# Designing a Minibinder for an SbsA Ig-like Domain

## The two sequences and the site

The target is an SbsA Ig-like domain-containing protein from Cystobacterineae. The binder is a minibinder of 88 residues, and single changes to it are tried in turn, each on the best design so far.

Target sequence: MRRLLWVGLLGCAGCLEPGDPFLSAADTKPPEVVSTEPGPGGTVSARGTVQILFSERMETRTLRPGIAVFEGRVEVPLTVTAPPELEGEDGVERGDVPSTITVSAEAGSFTPGTAYTLVLRTLLTDSQGNPLAQEVRVPFRTEP

Starting binder sequence: QEDMSFEEFFRRYPNWFRLLREYFRRRDPAFRRVTTPEELAEELISKERLRYALAFMVREYRKGPPSEEAERSVREFFRIYIRYRRQQ

The predicted pose of the binder on its target:
């Protein structure tokens, strides 16, 4: 008889291709810090803001613990502002929509003529919970 | 810090001009008449679409293979964008 039943079992091999990169890899990609303004070693007005461009929408709850600015070893109290939500067809927030995060001194001004370090920690996650792969440190200065 | 305008950016990076023009022509009727870098920059500003353009550019950059030119051009656009926002 039906000795070919064993061969029929092998015919399902197509559904067992576990290495398909399109089924899994795109959903787990870590967020990146694409740019900052000021960039590394750059300068901003003491009353200005630091702008951070991420590669995708970040989880809002992680912004406060994940972002710091230091003057030497002293942490500066910050206001961290996420962008407003986008509306319409191309304004719907998605996991891969970049977010621009605004950082300012809570006091309304940094100290003029002063060196600072922006620190972006691995506590920062995208909306899917994927963390920033490594800490990013951005030195900057304020204008006199 | 470079004082490049959005128009100059799109002249310098014709691939970004072409991609953004096509992207917006499909999504916003105001862009159907856009044919030049000058017109694209003007329409993005007047319709307040610069943040959507930035989002598109970062998404396209992230999809492609690593490229120093692509990374540099996105950072350059972001710098122009932040400068523009600070002047508003």
């Amino acid at each position: 008889m039906r000795r070919l039943l064993w061969v029929g079992l092998l015919g399902c091999a197509g559904c067992l291709e576990p290495g398909d990169p399109f089924l899994s890899a795109a959903d787990t990609k870590p967020p990146e810090v694409v740019s900052t303004e000021p960039g590394p070693g750059g300068t901003v007005s003491a009353r200005g803001t630091v702008q951070i461009l991420f590669s995708e929408r970040m989880e809002t709850r992680t912004l406060r613990p994940g972002i710091a600015v230091f003057e030497g070893r002293v942490e500066v109290p910050l206001t961290v502002t996420a962008p407003p939500e986008l509306e319409g067809e191309d304004g719907v927030e998605r996991g891969d929509v970049p977010s621009t995060i605004t950082v300012s001194a809570e006091a309304g001004s940094f100290t003029p003529g002063t060196a600072y370090t922006l620190v972006l920690r691995t506590l920062l996650t995208d909306s899917q919970g994927n963390p920033l792969a490594q800490e990013v440190r951005v030195p900057f200065r304020t204008e006199p | 810090q470079e004082d490049m305008s959005f128009e100059e950016f799109f002249r310098r990076y014709p691939n970004w001009f072409r991609l953004l023009r096509e992207y917006f022509r499909r999504r916003d009727p105001a862009f159907r008449r856009v044919t030049t870098p000058e017109e694209l920059a003007e329409e993005l500003i007047s319709k307040e679409r610069l943040r959507y353009a930035l989002a598109f550019m970062v998404r396209e950059y992230r999809k492609g293979p690593p490229s120093e030119e692509a990374e540099r051009s996105v950072r350059e656009f972001f710098r122009i964008y932040i400068r523009y926002r600070r002047q508003q």

All the structures here are computer models, and whether a change helps or hurts binding is likewise a computed prediction that no experiment has checked.

The site on the target combines β-strands and loops. Strand residues Val34 to Glu37 and Gln51 to Leu53 form one part, with Thr100 close by. Around them lie Glu32, the prolines Pro83, Pro84 and Pro98, and an acidic stretch that includes Glu87, Glu89 and Asp90. The starting binder meets this surface mainly with its helices 4 and 5. Phe78 on helix 5 has the broadest contact, while Leu54 and Val58 on helix 4 rest on the target's Leu53.

## Helix 5 over the strands

The first design changes isoleucine 82 to glutamine. In the starting binder, Ile82 sits on helix 5 against the target's Glu37 and Gln51. The change is predicted to be severely damaging, and the starting design remains the running best. The model finds no dependable placement for this variant, so its new contacts can't be read. A likely reason is that glutamine gives up the greasy surface isoleucine offers to its neighbours.

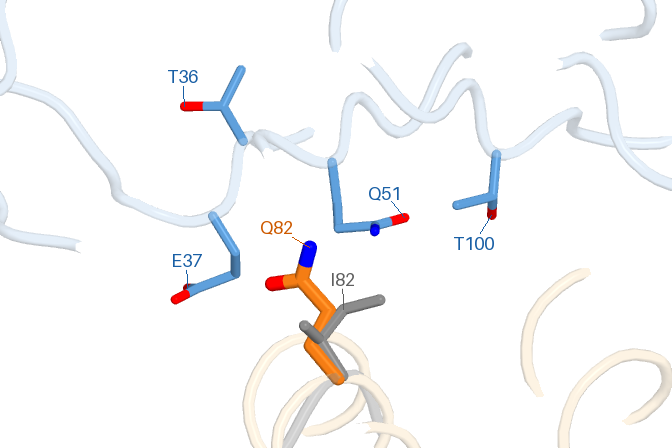
Isoleucine 82 to glutamine, with the old side chain in gray, the new one in orange and the target's Thr36, Glu37, Gln51 and Thr100 in blue. The close-ups each come from a single predicted structure, whose polar contacts are dashed; some don't hold up in repeat predictions, and the text doesn't count them.

Next comes arginine 86 to lysine, near the end of helix 5. The arginine side chain hydrogen-bonds to the backbone of the target's Thr49. Predicted affinity decreases, and the change is dropped. Lys86 has no lasting contact with the target, and the binder shifts, though its Arg49 gains a salt bridge with the target's Asp90. Both side chains are positive, so charge alone seems not to be enough; arginine has more hydrogen-bonding groups to offer.

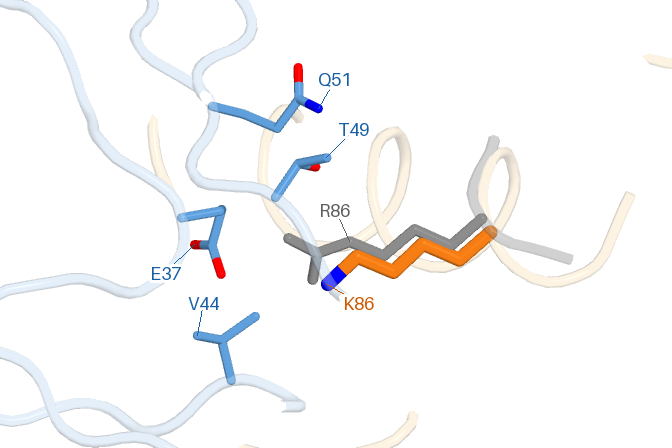
Arginine 86 to lysine, shown with the target's Glu37, Val44, Thr49 and Gln51.

The following design turns phenylalanine 78 to asparagine. Phe78 lies across the target's Ser35, Thr36, Glu37, Gln51, Leu53 and Thr100. The modelled interface deteriorates sharply, and the running best stands. With no reliable pose, the fate of those contacts is unknown. Asparagine is smaller and polar, so it probably can't replace the wide aromatic surface.

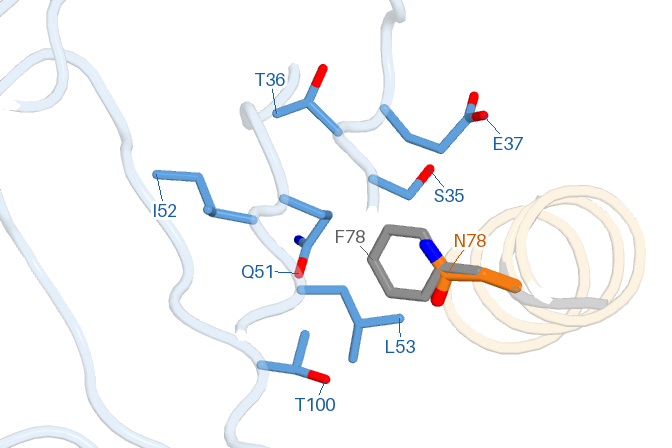
Phenylalanine 78 to asparagine, shown with the target's Ser35, Thr36, Glu37, Gln51, Ile52, Leu53 and Thr100.

## Leu53 and the strand beside it

On helix 4, leucine 54 to histidine alters a residue that rests on the target's Leu53. This design is inferior by a wide margin by the score, and leucine is kept. The model gives no trustworthy position for the histidine. The plausible cause is polarity: a leucine-to-leucine contact is purely hydrophobic, and histidine's ring is not.

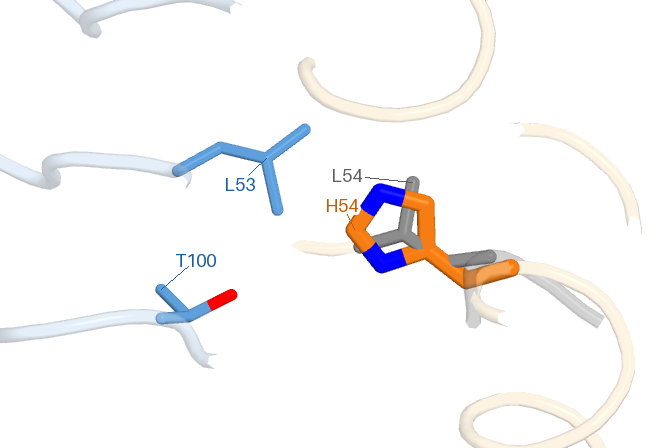
Leucine 54 to histidine, shown with the target's Leu53 and Thr100.

Arginine 75 to tyrosine is a change on helix 5. The arginine side chain hydrogen-bonds to the backbone of the target's Val34 and lies against Ser35. The tyrosine is predicted to be highly damaging, so it is not carried forward. Its pose is too uncertain to interpret. Tyrosine lacks arginine's positive charge and is rigid and bulky, which may suit this spot poorly.

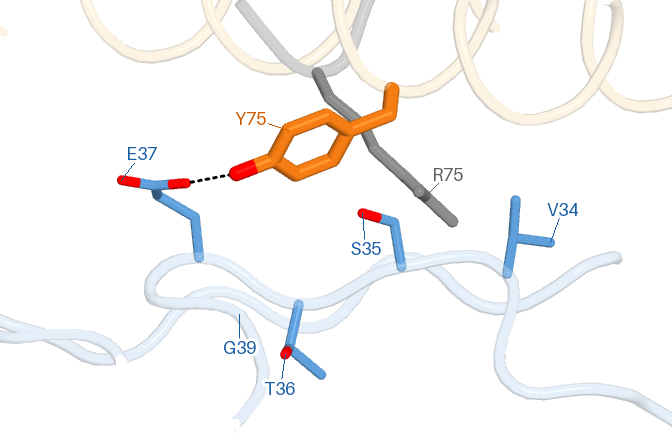
Arginine 75 to tyrosine, shown with the target's Val34, Ser35, Thr36, Glu37 and Gly39.

The same position is then tested with arginine 75 to threonine, again replacing the contacts with Val34 and Ser35. The modelled interaction gets weaker, and arginine stays. Thr75 still touches the target's Ser35 but not Val34, and the binder's Arg62 loses its salt bridge with the target's Glu32. Threonine is probably too short to do arginine's job.

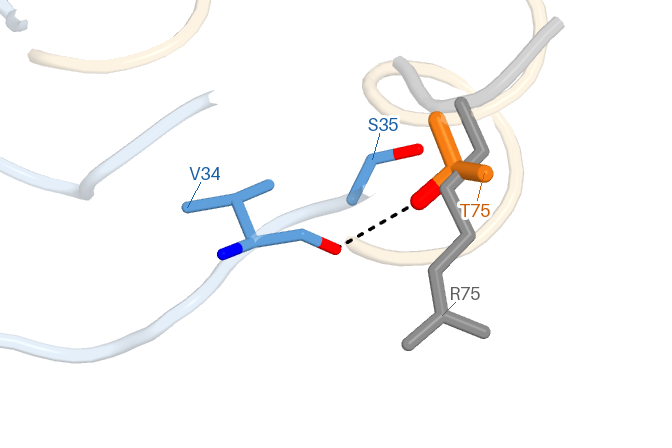
Arginine 75 to threonine, shown with the target's Val34 and Ser35.

Arginine 62 to glutamate reverses a charge on helix 4. Arg62 forms salt bridges with the target's Glu32 and Glu56, and its side chain hydrogen-bonds to Ser55 and to the backbone of Lys29 and Pro30. Predicted affinity falls steeply, and the change is rejected. Glu62 keeps only a hydrogen bond from its own backbone to Lys29, and now sits near Glu56, a like charge. The binder shifts, and its Tyr61 picks up a hydrogen bond to Glu32. Repulsion between negative charges is the likely problem.

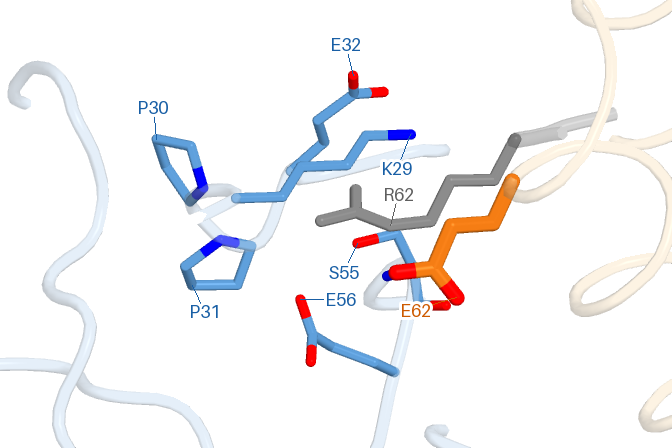
Arginine 62 to glutamate, shown with the target's Lys29, Pro30, Pro31, Glu32, Ser55 and Glu56.

Isoleucine 80 to leucine concerns a helix 5 residue with no lasting contact with the target. The change is predicted to be tolerated, with essentially no difference, and the running best is left as it was. Leu80 makes no steady contact either, though the pose moves and Tyr61 gains a hydrogen bond to the target's Glu32. The two side chains are similar in size and greasiness, which fits the flat result.

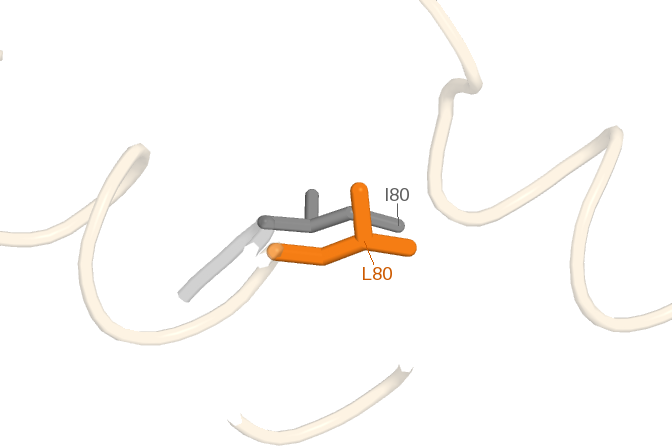
Isoleucine 80 to leucine, with no target residue near enough to be drawn.

## The loop after helix 2

Aspartate 28 to asparagine falls in a binder loop, at a residue that has no steady contact with the target. The change is predicted to be advantageous, and this design becomes the running best. Asn28 now hydrogen-bonds to the target's Asp90 and rests against it. Nearby, the binder's Arg49 forms a salt bridge with Asp90, and the Arg51 side chain hydrogen-bonds to the backbone of Pro84. Removing a negative charge that faced an acidic stretch probably helps.

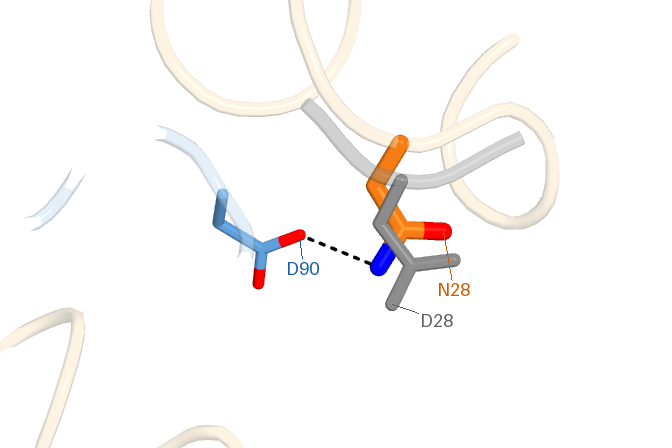
Aspartate 28 to asparagine, shown with the target's Asp90.

## Helix 4 from Pro98 to Glu32

With Asn28 in place, alanine 55 to glycine trims a small helix 4 residue that sits on the target's Pro98. The modelled interface deteriorates, and alanine is retained. Gly55 hardly reaches Pro98, and Asn28 no longer rests on Asp90, although Arg51 now touches Pro83. Glycine removes the methyl group that met the proline, and it also tends to loosen helices.

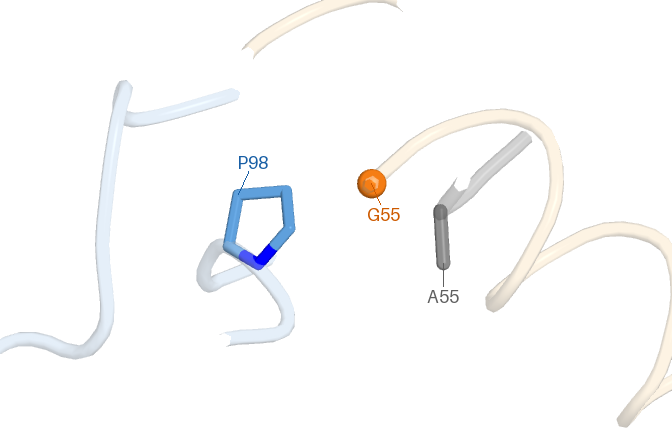
Alanine 55 to glycine, shown with the target's Pro98.

Tyrosine 61 to arginine is further along helix 4, where the tyrosine has only a marginal contact with the target's Glu32. The modelled interaction gets stronger, and arginine 61 joins asparagine 28 in the new running best. Arg61 forms a salt bridge with Glu32 and lies against Val34, while Arg51 gains contact with Pro83. There are costs: Arg62 loses its salt bridge with Glu56 and its backbone hydrogen bond to Lys29, and Arg75 its hydrogen bond to the Val34 backbone. Opposite charges meeting at Glu32 may outweigh them.

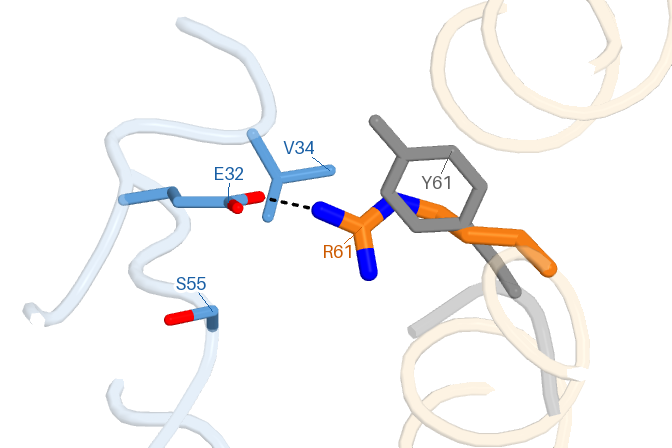
Tyrosine 61 to arginine, shown with the target's Glu32, Val34 and Ser55.

Leucine 54 to threonine revisits the residue resting on the target's Leu53. This version is inferior by the score, so leucine remains. Thr54 still touches Leu53, but the pose shifts and Arg49 loses its contacts with Asp90, while the Arg86 side chain finds a hydrogen bond to the backbone of Glu37. Threonine is smaller and more polar, a weaker partner for a leucine.

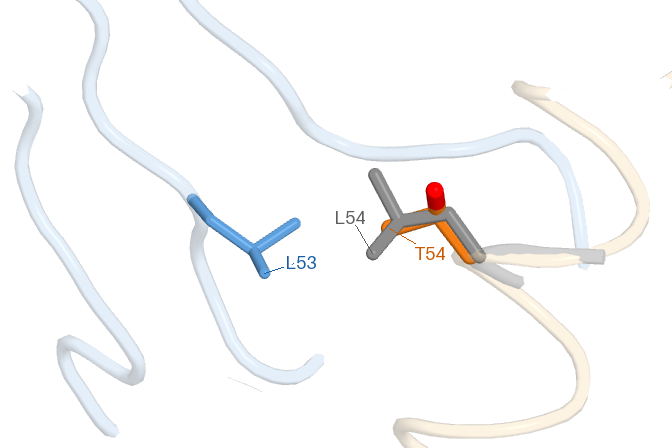
Leucine 54 to threonine, shown with the target's Leu53.

## Phe78 and the length of helix 4

Phenylalanine 78 to isoleucine keeps a hydrophobic residue at the broad contact running from the target's Ser35 to Thr100. The change is predicted to be strongly damaging and goes no further. Once more the model can't place the variant with any certainty. Since isoleucine is also greasy, hydrophobicity alone appears insufficient; the size and flat ring of phenylalanine may both matter.

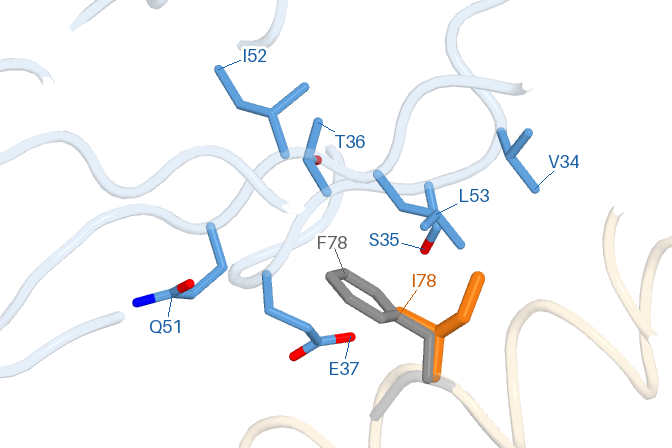
Phenylalanine 78 to isoleucine, shown with the target's Val34, Ser35, Thr36, Glu37, Gln51, Ile52 and Leu53.

Alanine 55 to proline puts a larger, stiffer residue where alanine meets the target's Pro98. Predicted affinity decreases, and the running best is unchanged. Pro55 actually touches more, reaching both Val97 and Pro98, but Arg51 loses its contacts with Pro83 and Pro84. Proline commonly disturbs a helix, which could explain why the extra contact doesn't pay.

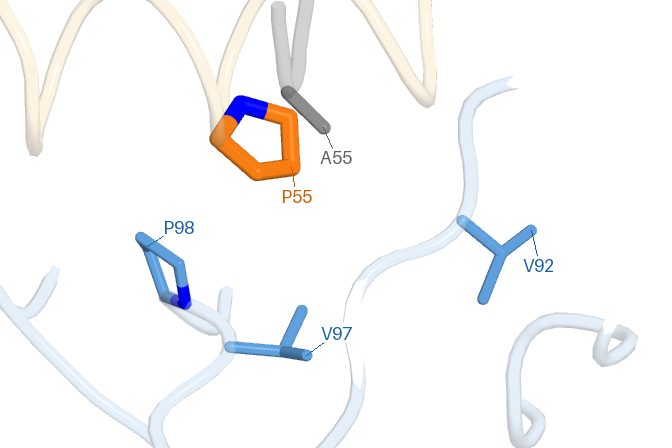
Alanine 55 to proline, shown with the target's Val92, Val97 and Pro98.

Arginine 49 to tyrosine removes a side chain that forms salt bridges with the target's Glu89 and Asp90. The modelled interface weakens, and arginine is kept. Tyr49 has no steady contact. Arg51 and Tyr52 both turn to Glu89, by a salt bridge and a hydrogen bond, but Arg51 gives up Pro83 and Pro84. Tyrosine has no positive charge to match this acidic stretch.

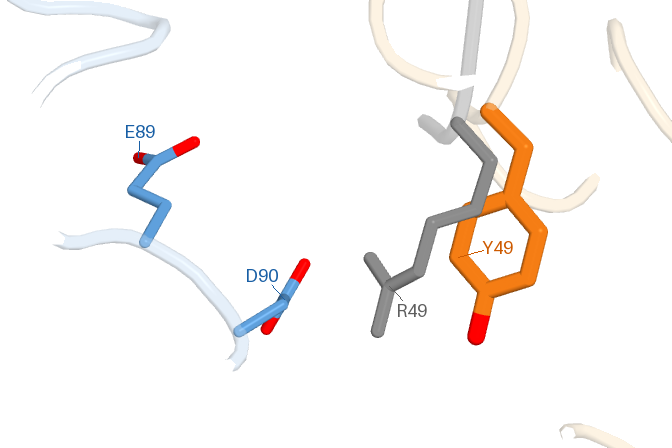
Arginine 49 to tyrosine, shown with the target's Glu89 and Asp90.

Isoleucine 82 to tryptophan enlarges the residue set against the target's Glu37 and Gln51. The result is predicted to be damaging, and isoleucine holds its place. Trp82 touches Gln51 but not Glu37, and the binder shifts. Phe78 loses Thr100, Arg86 loses the Thr49 backbone and Arg49 no longer lies against Asp90, while Glu48 gains contact with Leu86. Tryptophan is probably too large here.

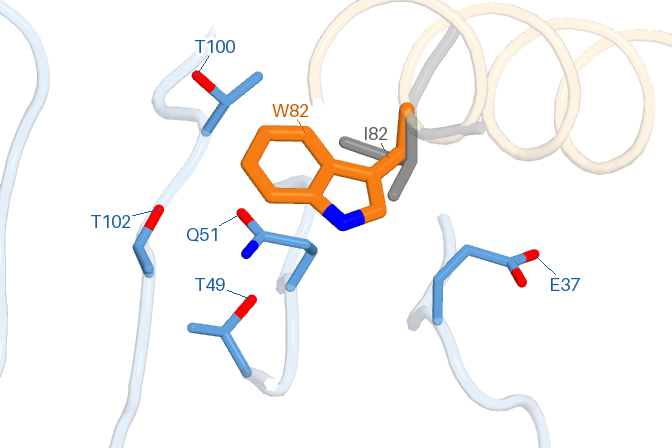
Isoleucine 82 to tryptophan, shown with the target's Glu37, Thr49, Gln51, Thr100 and Thr102.

Phenylalanine 78 to threonine again replaces the ring that spans the target's strands. The drop in predicted affinity is large, and phenylalanine stays. No dependable pose emerges. Threonine is both small and partly polar, so it likely leaves much of the surface uncovered.

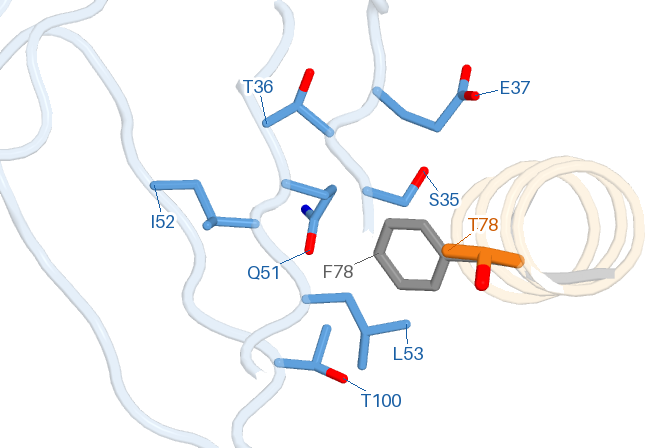
Phenylalanine 78 to threonine, shown with the target's Ser35, Thr36, Glu37, Gln51, Ile52, Leu53 and Thr100.

Arginine 61 to leucine tests the residue that pairs with the target's Glu32 and lies against Val34. It is inferior by the score, and arginine remains. Leu61 only grazes Val34 and has no charge for Glu32. Arg62 gains contacts with Lys29 and Ser55, which evidently don't make up the difference.

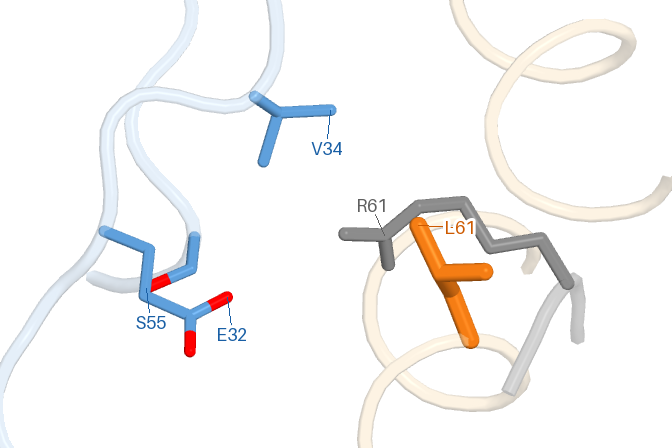
Arginine 61 to leucine, shown with the target's Glu32, Val34 and Ser55.

The overall best design is therefore the starting binder with asparagine 28 and arginine 61, and its predicted affinity is far above the start's.

Final binder sequence: QEDMSFEEFFRRYPNWFRLLREYFRRRNPAFRRVTTPEELAEELISKERLRYALAFMVRERRKGPPSEEAERSVREFFRIYIRYRRQQ

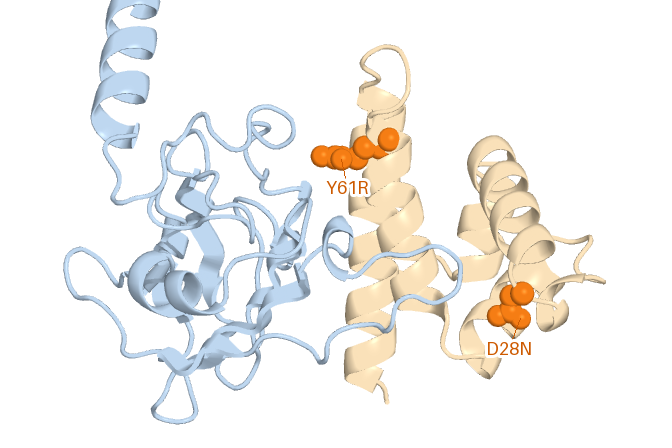
The whole final complex, with the target in pale blue, the binder in pale orange, and the changed residues 28 and 61 as orange spheres.

## What this target wants from a binder

The predictions favor a hydrophobic centre flanked by positive charge. Position 78 needs phenylalanine: asparagine, threonine and even isoleucine all fare far worse. Position 82 favors a mid-sized greasy residue, since both polar glutamine and bulky tryptophan lose. Position 54 wants leucine against the target's Leu53, and position 55 wants alanine, with glycine and proline both weaker.

Around that centre, arginine is preferred at 49, 61 and 62, close to the target's acidic residues, and at 86, where lysine falls short. Arginine also does best at 75, but both tests there came before arginine 61 altered its contacts, so the reason is less clear. At 28, asparagine beats aspartate; nothing else was tried. Position 80 accepts leucine as readily as isoleucine.

What to avoid is negative charge facing the acidic patches, polar or undersized residues at the centre, and helix-disturbing residues at 55. Several changes also shifted the whole pose, so some effects may not be purely local.